# Side-chain changes in a helical minibinder against nucleoid-associated protein DCG25_08880

The starting design was a 72-residue minibinder with two helices, modelled against nucleoid-associated protein DCG25_08880 from an Acidimicrobiaceae bacterium.

Target sequence: MGARRALIVFSRHSPVLWHQMKKLESESAAAMTEPLSSEQLLRQAQELQEQLSEQRKQISSTVVEGSAGGGVVRVGMRADGTVLKVHIDPDVVHISEIDMLEDLVAAAFRDALRRCGNAQAAAMTRVDAPSTTEREV

Starting design: SIEEQLEIYEIEKKLFEKKLERLKKQLLRKAKDNDDDDDDEDEEILEKFEKYSKNVKEELDELGRYILAAAQ

Backbone model:
């Protein structure tokens, strides 16, 4: 295990966290009793607000696409839920099969909303700590 | 699944709330440790902290808007 760390080329997961934790351990031993000032505590709350606000802006500009029927119905949506476009393959538009089309449209919207929820959940995990969590990309 | 998304949202929201509570506790302890001549400054800092804390909670609600609506 330790020899594998020799290649920090895996910095997108725990190697960065590992180095920062070793660095923090050595710094903590030297400054363990040095609490943050009131201004530093306030700045941490301010930074948290700013990071969340930035993620919300990015969500508003993120586009997701839901689909159904192997792509015959597609719904474009911003991750904040704004509907942008609906596309239906003309080859599936038949008056005698309208119930099937209705089901496909509903399924495509459910898929788009699920992708919105995924994007929102990911945005929150991206902000929840400055320390990196395990990166499983 | 919507249940997984809701669980993630609730866990993260709780972590953010715990962080804000910990910061507030530290601020209140520092205000209590200061002598009385710093009361106005301590009050100003706490007021700003509460403003940021309120804004964080509002941003979390906006980030989870569709997860919450889908879970209704």
């Amino acid at each position: 295990m330790g020899a594998r760390r020799a290649l920090i080329v895996f910095s997108r997961h725990s190697p960065v966290l590992w180095h920062q934790m070793k660095k923090l351990e050595s710094e903590s031993a030297a400054a363990m009793t040095e609490p943050l000032s009131s201004e530093q505590l306030l700045r941490q709350a301010q930074e948290l607000q700013e990071q969340l606000s930035e993620q919300r802006k990015q969500i508003s500009s993120t586009v997701v696409e839901g689909s159904a029927g192997g792509g015959v119905v597609r719904v474009g949506m911003r991750a904040d839920g704004t509907v942008l476009k609906v596309h239906i393959d003309p080859d599936v538009v038949h008056i005698s099969e309208i119930d099937m089309l209705e089901d496909l449209v509903a399924a495509a919207f459910r898929d788009a909303l699920r992708r919105c929820g995924n994007a929102q959940a990911a945005a929150m995990t991206r902000v929840d700590a400055p320390s990196t969590t395990e990166r499983e990309v | 699944s919507i249940e997984e998304q809701l669980e993630i949202y609730e866990i993260e929201k709780k972590l953010f709330e715990k962080k804000l509570e910990r910061l507030k506790k530290q601020l209140l302890r520092k205000a209590k440790d200061n002598d009385d001549d710093d009361d106005d400054e301590d009050e100003e800092i706490l007021e700003k902290f509460e403003k940021y804390s309120k804004n964080v909670k509002e941003e979390l609600d906006e980030l989870g808007r569709y997860i919450l609506a889908a879970a209704q």

Both binder helices lay along the target helix running from Ser38 to Ser60. Binder Phe16, Leu20, Leu27, Phe49, Tyr52, Val56 and Leu60 covered its nonpolar stripe of Leu41, Leu42, Ala45, Leu48 and Leu52, and binder Glu59 formed a salt bridge with target Arg56. The two ends of the binder reached a second target helix, around Leu113 to Thr125.

All structures, and whether each change helped, hurt or preserved binding, were predicted computationally rather than measured.

## 1. Y52L

Y52L was strongly disfavored by the calculation. Binder Tyr52 had rested on target Leu42, Ala45 and Gln46, and with leucine the binder could no longer be placed reliably. The starting interface may have depended on the ring's broad coverage.

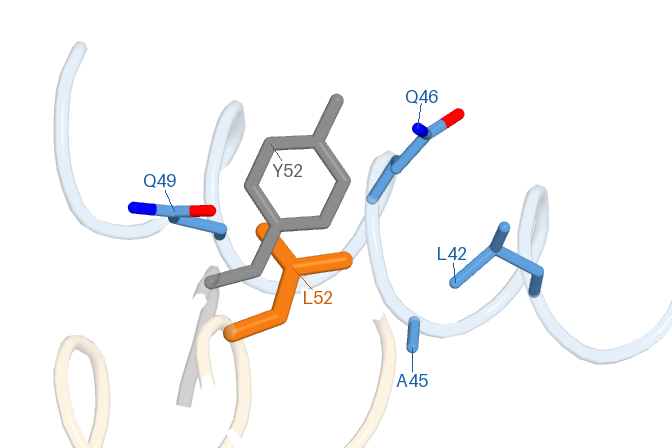
Y52L beside target Leu42, Ala45, Gln46 and Gln49, with the old side chain gray, the new one orange and target residues blue. These views use one predicted model apiece and draw its polar contacts as dashes; a bond that most other predictions lack is treated as absent in the text.

## 2. E12P+L27E

The calculation weighed heavily against E12P+L27E. Binder Glu12 had touched target Met124 and Thr125, and binder Leu27 had covered Ser38 and Leu41; the variant had no dependable docking. Proline can disrupt a helix, and glutamate suits a nonpolar contact poorly, so either could have been responsible.

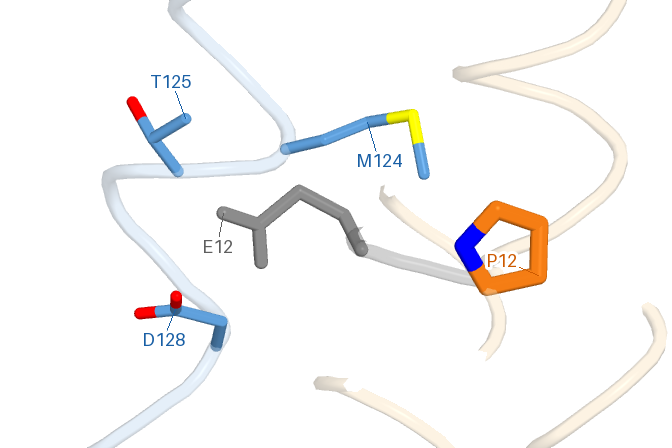
E12P, overlaid on the earlier pose, near target Met124, Thr125 and Asp128.

## 3. Q5N

Q5N was favored and became the incumbent. The shorter amide kept a hydrogen bond to target Asn118, gave up one to the Arg114 backbone, and lay against Ala121 instead of Gly117. Binder Glu62 and Leu63 gained backbone hydrogen bonds to target Gln120, suggesting that the benefit involved a wider resettling.

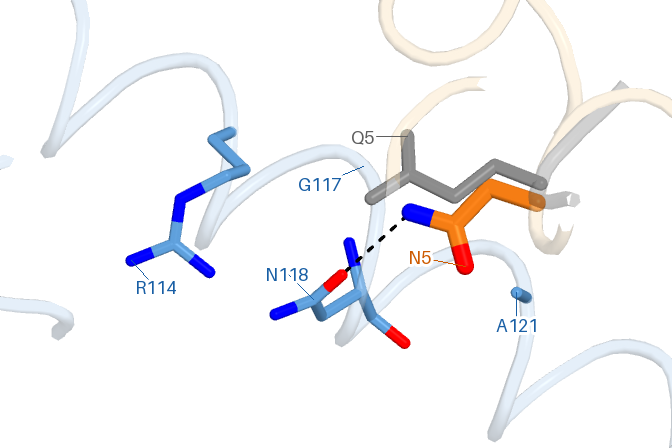
Q5N, with the old binder overlaid on the new pose, near target Arg114, Gly117, Asn118 and Ala121.

## 4. N5Y+Y9R+V56R+Y66H

N5Y+Y9R+V56R+Y66H was disfavored by a wide margin, and no trustworthy arrangement emerged. Binder Asn5 had bonded to target Asn118, and binder Tyr66 to Asp80 and Gln120. The arginines replaced side chains facing target Met124, Leu48 and Leu52. Charge on those nonpolar surfaces was a plausible cost, though no change was isolated.

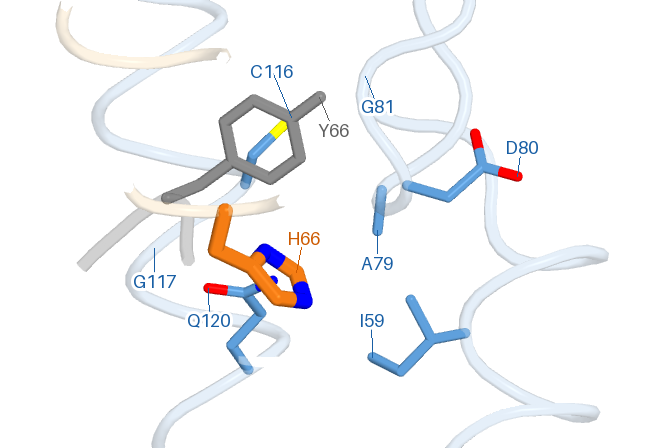
Y66H, overlaid on the earlier pose, near target Asp80, Gly81, Cys116 and Gln120.

## 5. L27Q

The single change L27Q was strongly disfavored. Binder Leu27 had sat against target Ser38 and Leu41, and glutamine left the binder's position uncertain. Because the two side chains are similar in size, the loss of nonpolar character was the likelier cause.

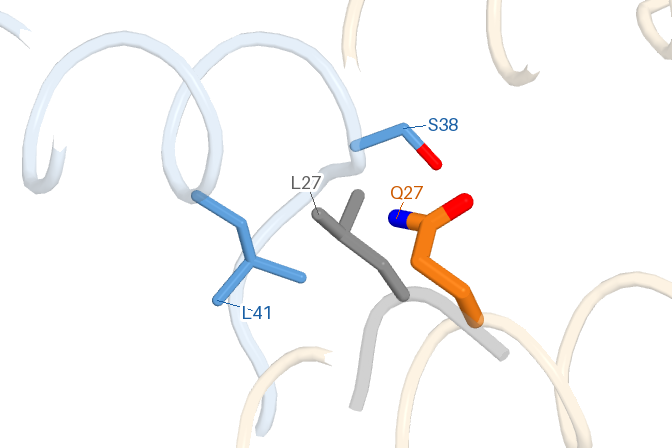
L27Q, overlaid on the earlier pose, beside target Ser38 and Leu41.

## 6. E7I+L27D+L60M+Y66M

The calculation sharply disfavored E7I+L27D+L60M+Y66M and found no settled placement. In the incumbent, binder Glu7 had touched target Phe10, Leu60 had met target Leu52, and Tyr66 had nestled around target Asp80 and Cys116. Another polar replacement for binder Leu27 could have sufficed, leaving the other changes unresolved.

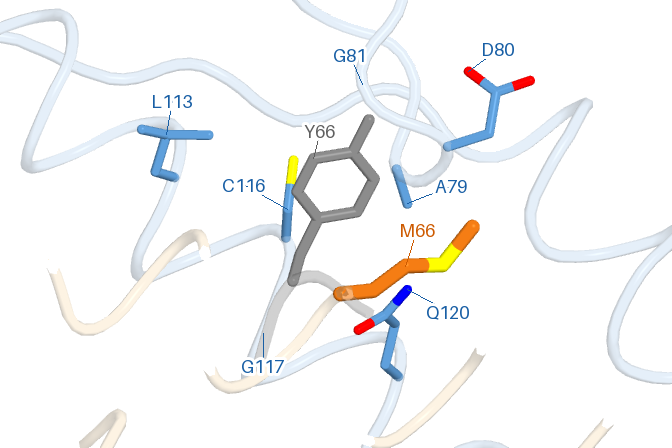
Y66M, overlaid on the earlier pose, near target Asp80, Leu113, Cys116 and Gln120.

## 7. F16Y+E59D

F16Y+E59D was favored, and both changes were carried forward. Binder Tyr16 stayed on target Leu48 and Leu52 but left Val127. Binder Asp59 kept the salt bridge to target Arg56 while losing Ser53. Binder Asn5 and Ile8 moved from target Ala121 to Met124, and the Asn5 hydrogen bond switched to the target Gly117 backbone. These rearrangements did not reveal which change helped.

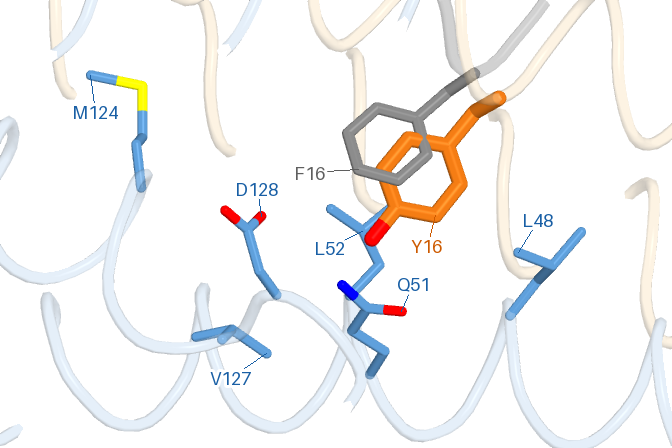
F16Y among target Leu48, Gln51, Leu52 and Val127.

## 8. L27Q+L60Y

Against the new incumbent, L27Q+L60Y was heavily disfavored. The complex could not be modelled with confidence, as with L27Q alone. Replacing binder Leu60 with tyrosine might also have crowded target Leu52, but that effect could not be separated.

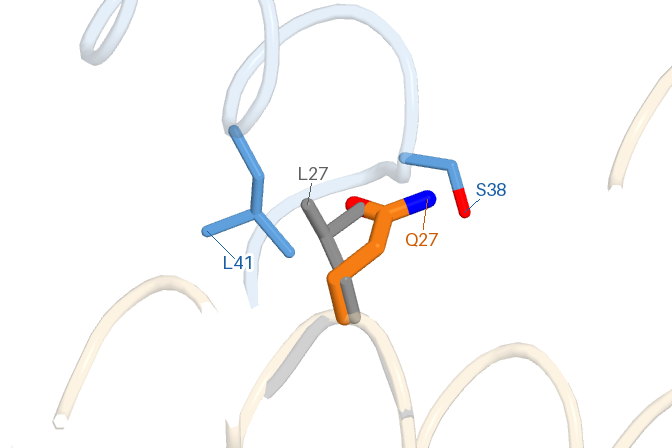
L27Q from this variant, superimposed on the earlier pose, with target Ser38 and Leu41.

## 9. A70V

A70V was favored by the calculation and joined the incumbent. Binder Ala70 had only grazed target Leu113, Cys116 and Gln120, whereas valine sat firmly against them. Its additional methyl groups probably filled space that alanine had left open.

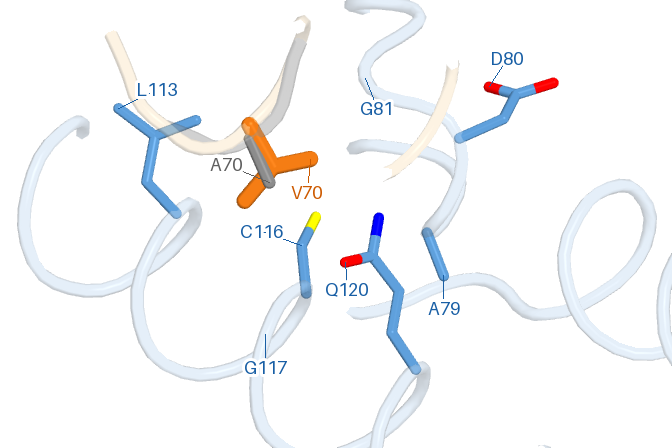
A70V facing target Leu113, Cys116 and Gln120.

## 10. K48Q+I67V

K48Q+I67V made no appreciable difference, and the incumbent stood. Binder Gln48 still reached target Leu42, and binder Val67 still reached Met124, which may explain the tolerance. Elsewhere, binder Glu12 exchanged target Gln55 for Gln20 as its hydrogen-bond partner.

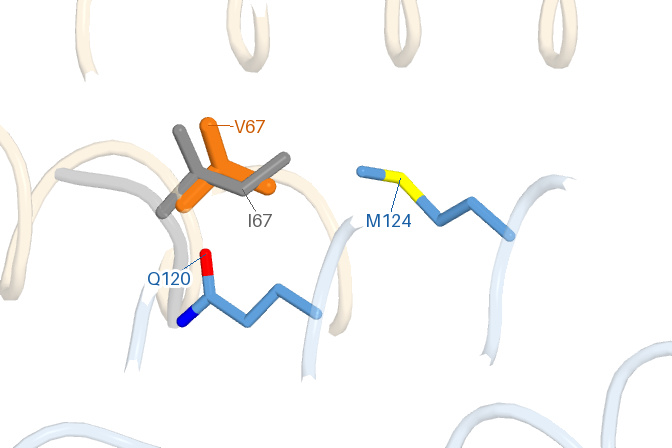
I67V beside target Gln120 and Met124.

## 11. E12L+I45K+Y52I+L63I

E12L+I45K+Y52I+L63I was favored and taken forward whole. Binder position 12 traded a hydrogen bond with target Gln55 for nonpolar contact with Met124. Binder Lys45 added target Leu42 to its Ser38 contact, while binder Ile52 released Leu42 but kept Ala45, Gln46 and Gln49. Binder Ile63 reached target Arg56 and Ile59 as well as Met124.

Binder Tyr16 also gained hydrogen bonds to target Gln55 and the Leu52 backbone. Better nonpolar coverage and a newly engaged hydroxyl may both have contributed, but no single change could be credited.

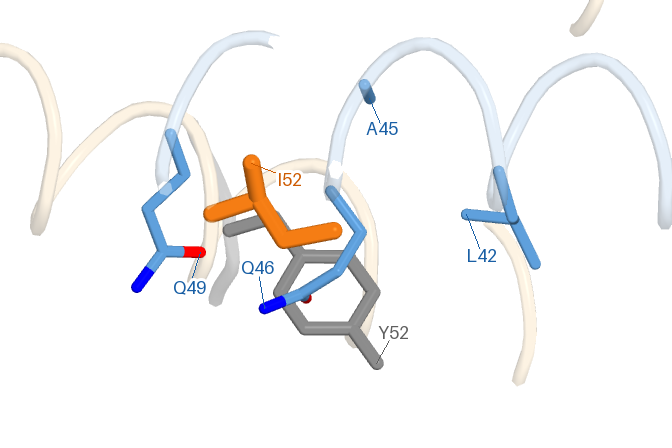
Y52I alongside target Leu42, Ala45, Gln46 and Gln49.

## 12. I63F

I63F was disfavored. The ring retained isoleucine's partners and added target Leu52 and Gln55, but binder Tyr9 lost target Met124 and binder Tyr66 lost target Ser60. The extra bulk may have displaced its neighbors, outweighing the local gains.

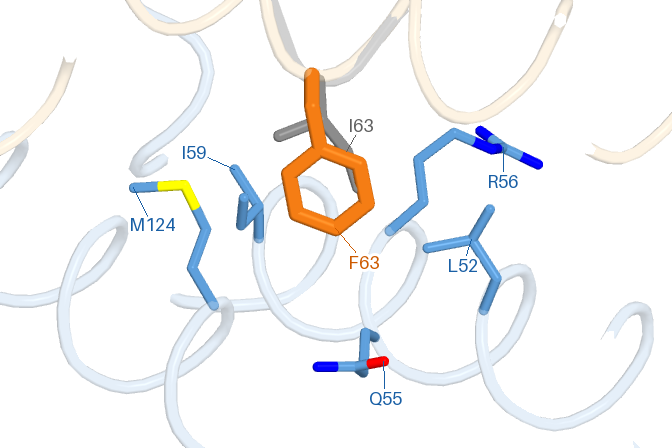
I63F among target Leu52, Gln55, Arg56, Ile59 and Met124.

## 13. L15N

The calculation was indifferent to L15N, which was not kept. Binder Leu15 had leaned on target Met21 and Leu24, while asparagine found no lasting partner. That patch apparently contributed little.

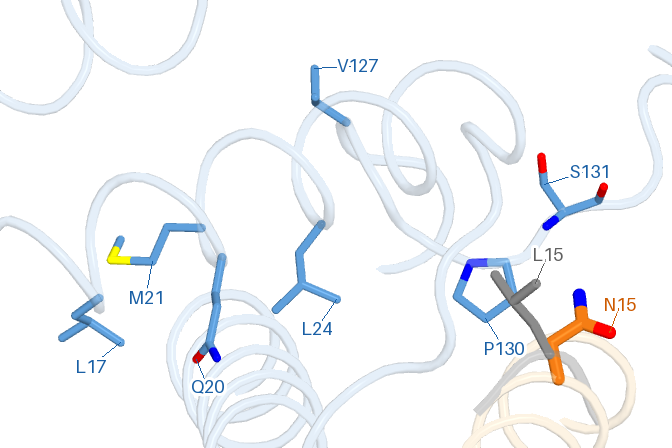
L15N near target Leu17, Gln20, Met21 and Leu24.

## 14. I52L

I52L came out about level, so isoleucine stayed. Both side chains met target Ala45, Gln46 and Gln49. Leucine here had been very costly in the starting design, so its effect depended on context. Perhaps the intervening changes, including binder Lys45 covering target Leu42, had reduced reliance on this position.

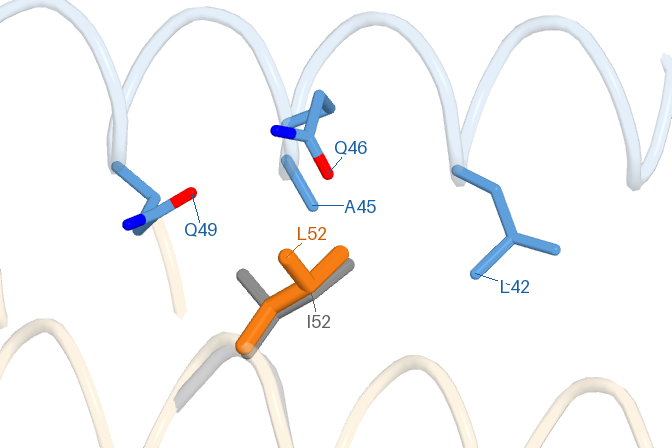
I52L beside target Leu42, Ala45, Gln46 and Gln49.

## 15. E3D

E3D was neither favored nor disfavored, and was left out. Neither acidic side chain engaged the target consistently. A salt bridge appeared between binder Arg22 and target Glu27 without evident benefit.

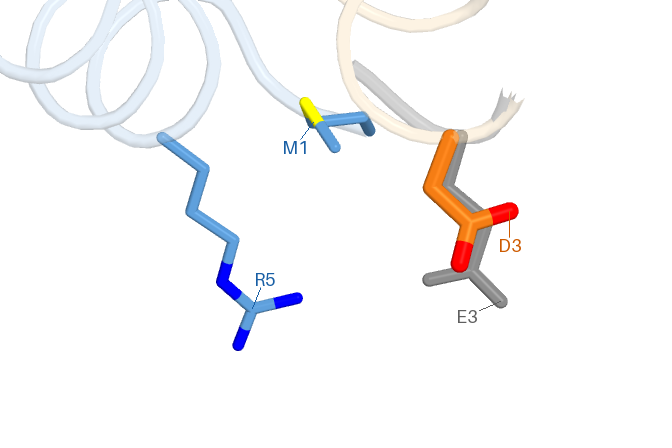
E3D with target Met1 and Arg5.

## 16. I63V

I63V was effectively neutral, and the incumbent was retained. Valine preserved the contacts with target Arg56, Ile59 and Met124, suggesting that isoleucine's extra carbon was dispensable.

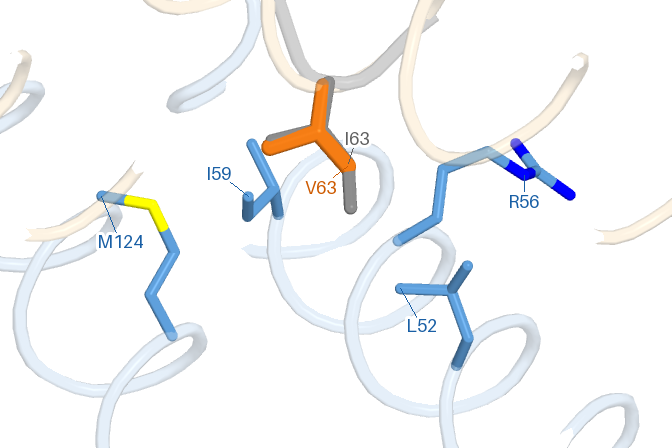
I63V near target Leu52, Arg56, Ile59 and Met124.

## The final design

The best design overall was variant 11, carrying Q5N+E12L+F16Y+I45K+Y52I+E59D+L63I+A70V. The calculation strongly favored it over the start and predicted its interface with confidence.

Final sequence: SIEENLEIYEILKKLYEKKLERLKKQLLRKAKDNDDDDDDEDEEKLEKFEKISKNVKEDLDEIGRYILAVAQ

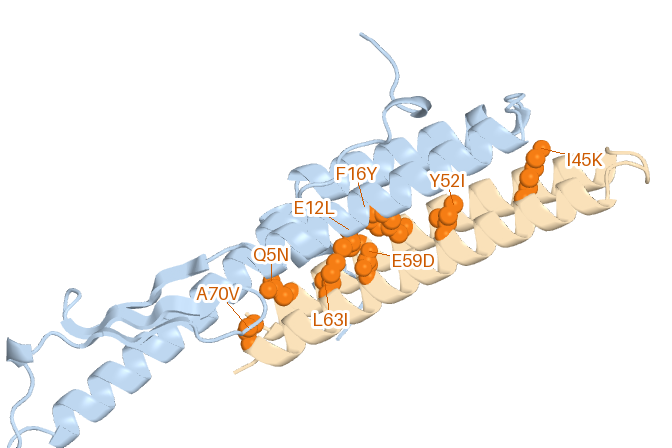
The final complex, with the target pale blue, the binder pale orange and side chains that differ from the start as orange spheres.

## What this target wants from a binder

The predictions favored nonpolar coverage along the target helix from Leu41 to Ile59. Binder Leu27, against target Ser38 and Leu41, had the clearest support: every variant making it polar or acidic was strongly disfavored. Binder Leu20, Phe49, Val56 and Leu60 continued this surface, although none was changed alone. At binder position 52, isoleucine and leucine served equally in the final context, and position 63 suited the compact, branched isoleucine or valine.

Polar contacts bordered that surface in the favored models. Binder Tyr16 combined a ring on target Leu48 and Leu52 with hydrogen bonds to Gln51 and Gln55, and an acidic binder residue 59 paired with target Arg56.

On the second target helix, the predictions preferred a short amide at binder position 5 and valine over alanine at 70, facing target Leu113 and Cys116. Binder Ile8, Tyr9, Leu12, Ile63 and Ile67 surrounded target Met124.

The predictions argued against polarity at binder position 27, phenylalanine at 63, and replacing Tyr52 with leucine in the otherwise unchanged start. Proline at 12, arginine at 9 or 56, and replacements of Leu60 or Tyr66 remained suspect, having appeared only in strongly disfavored combinations.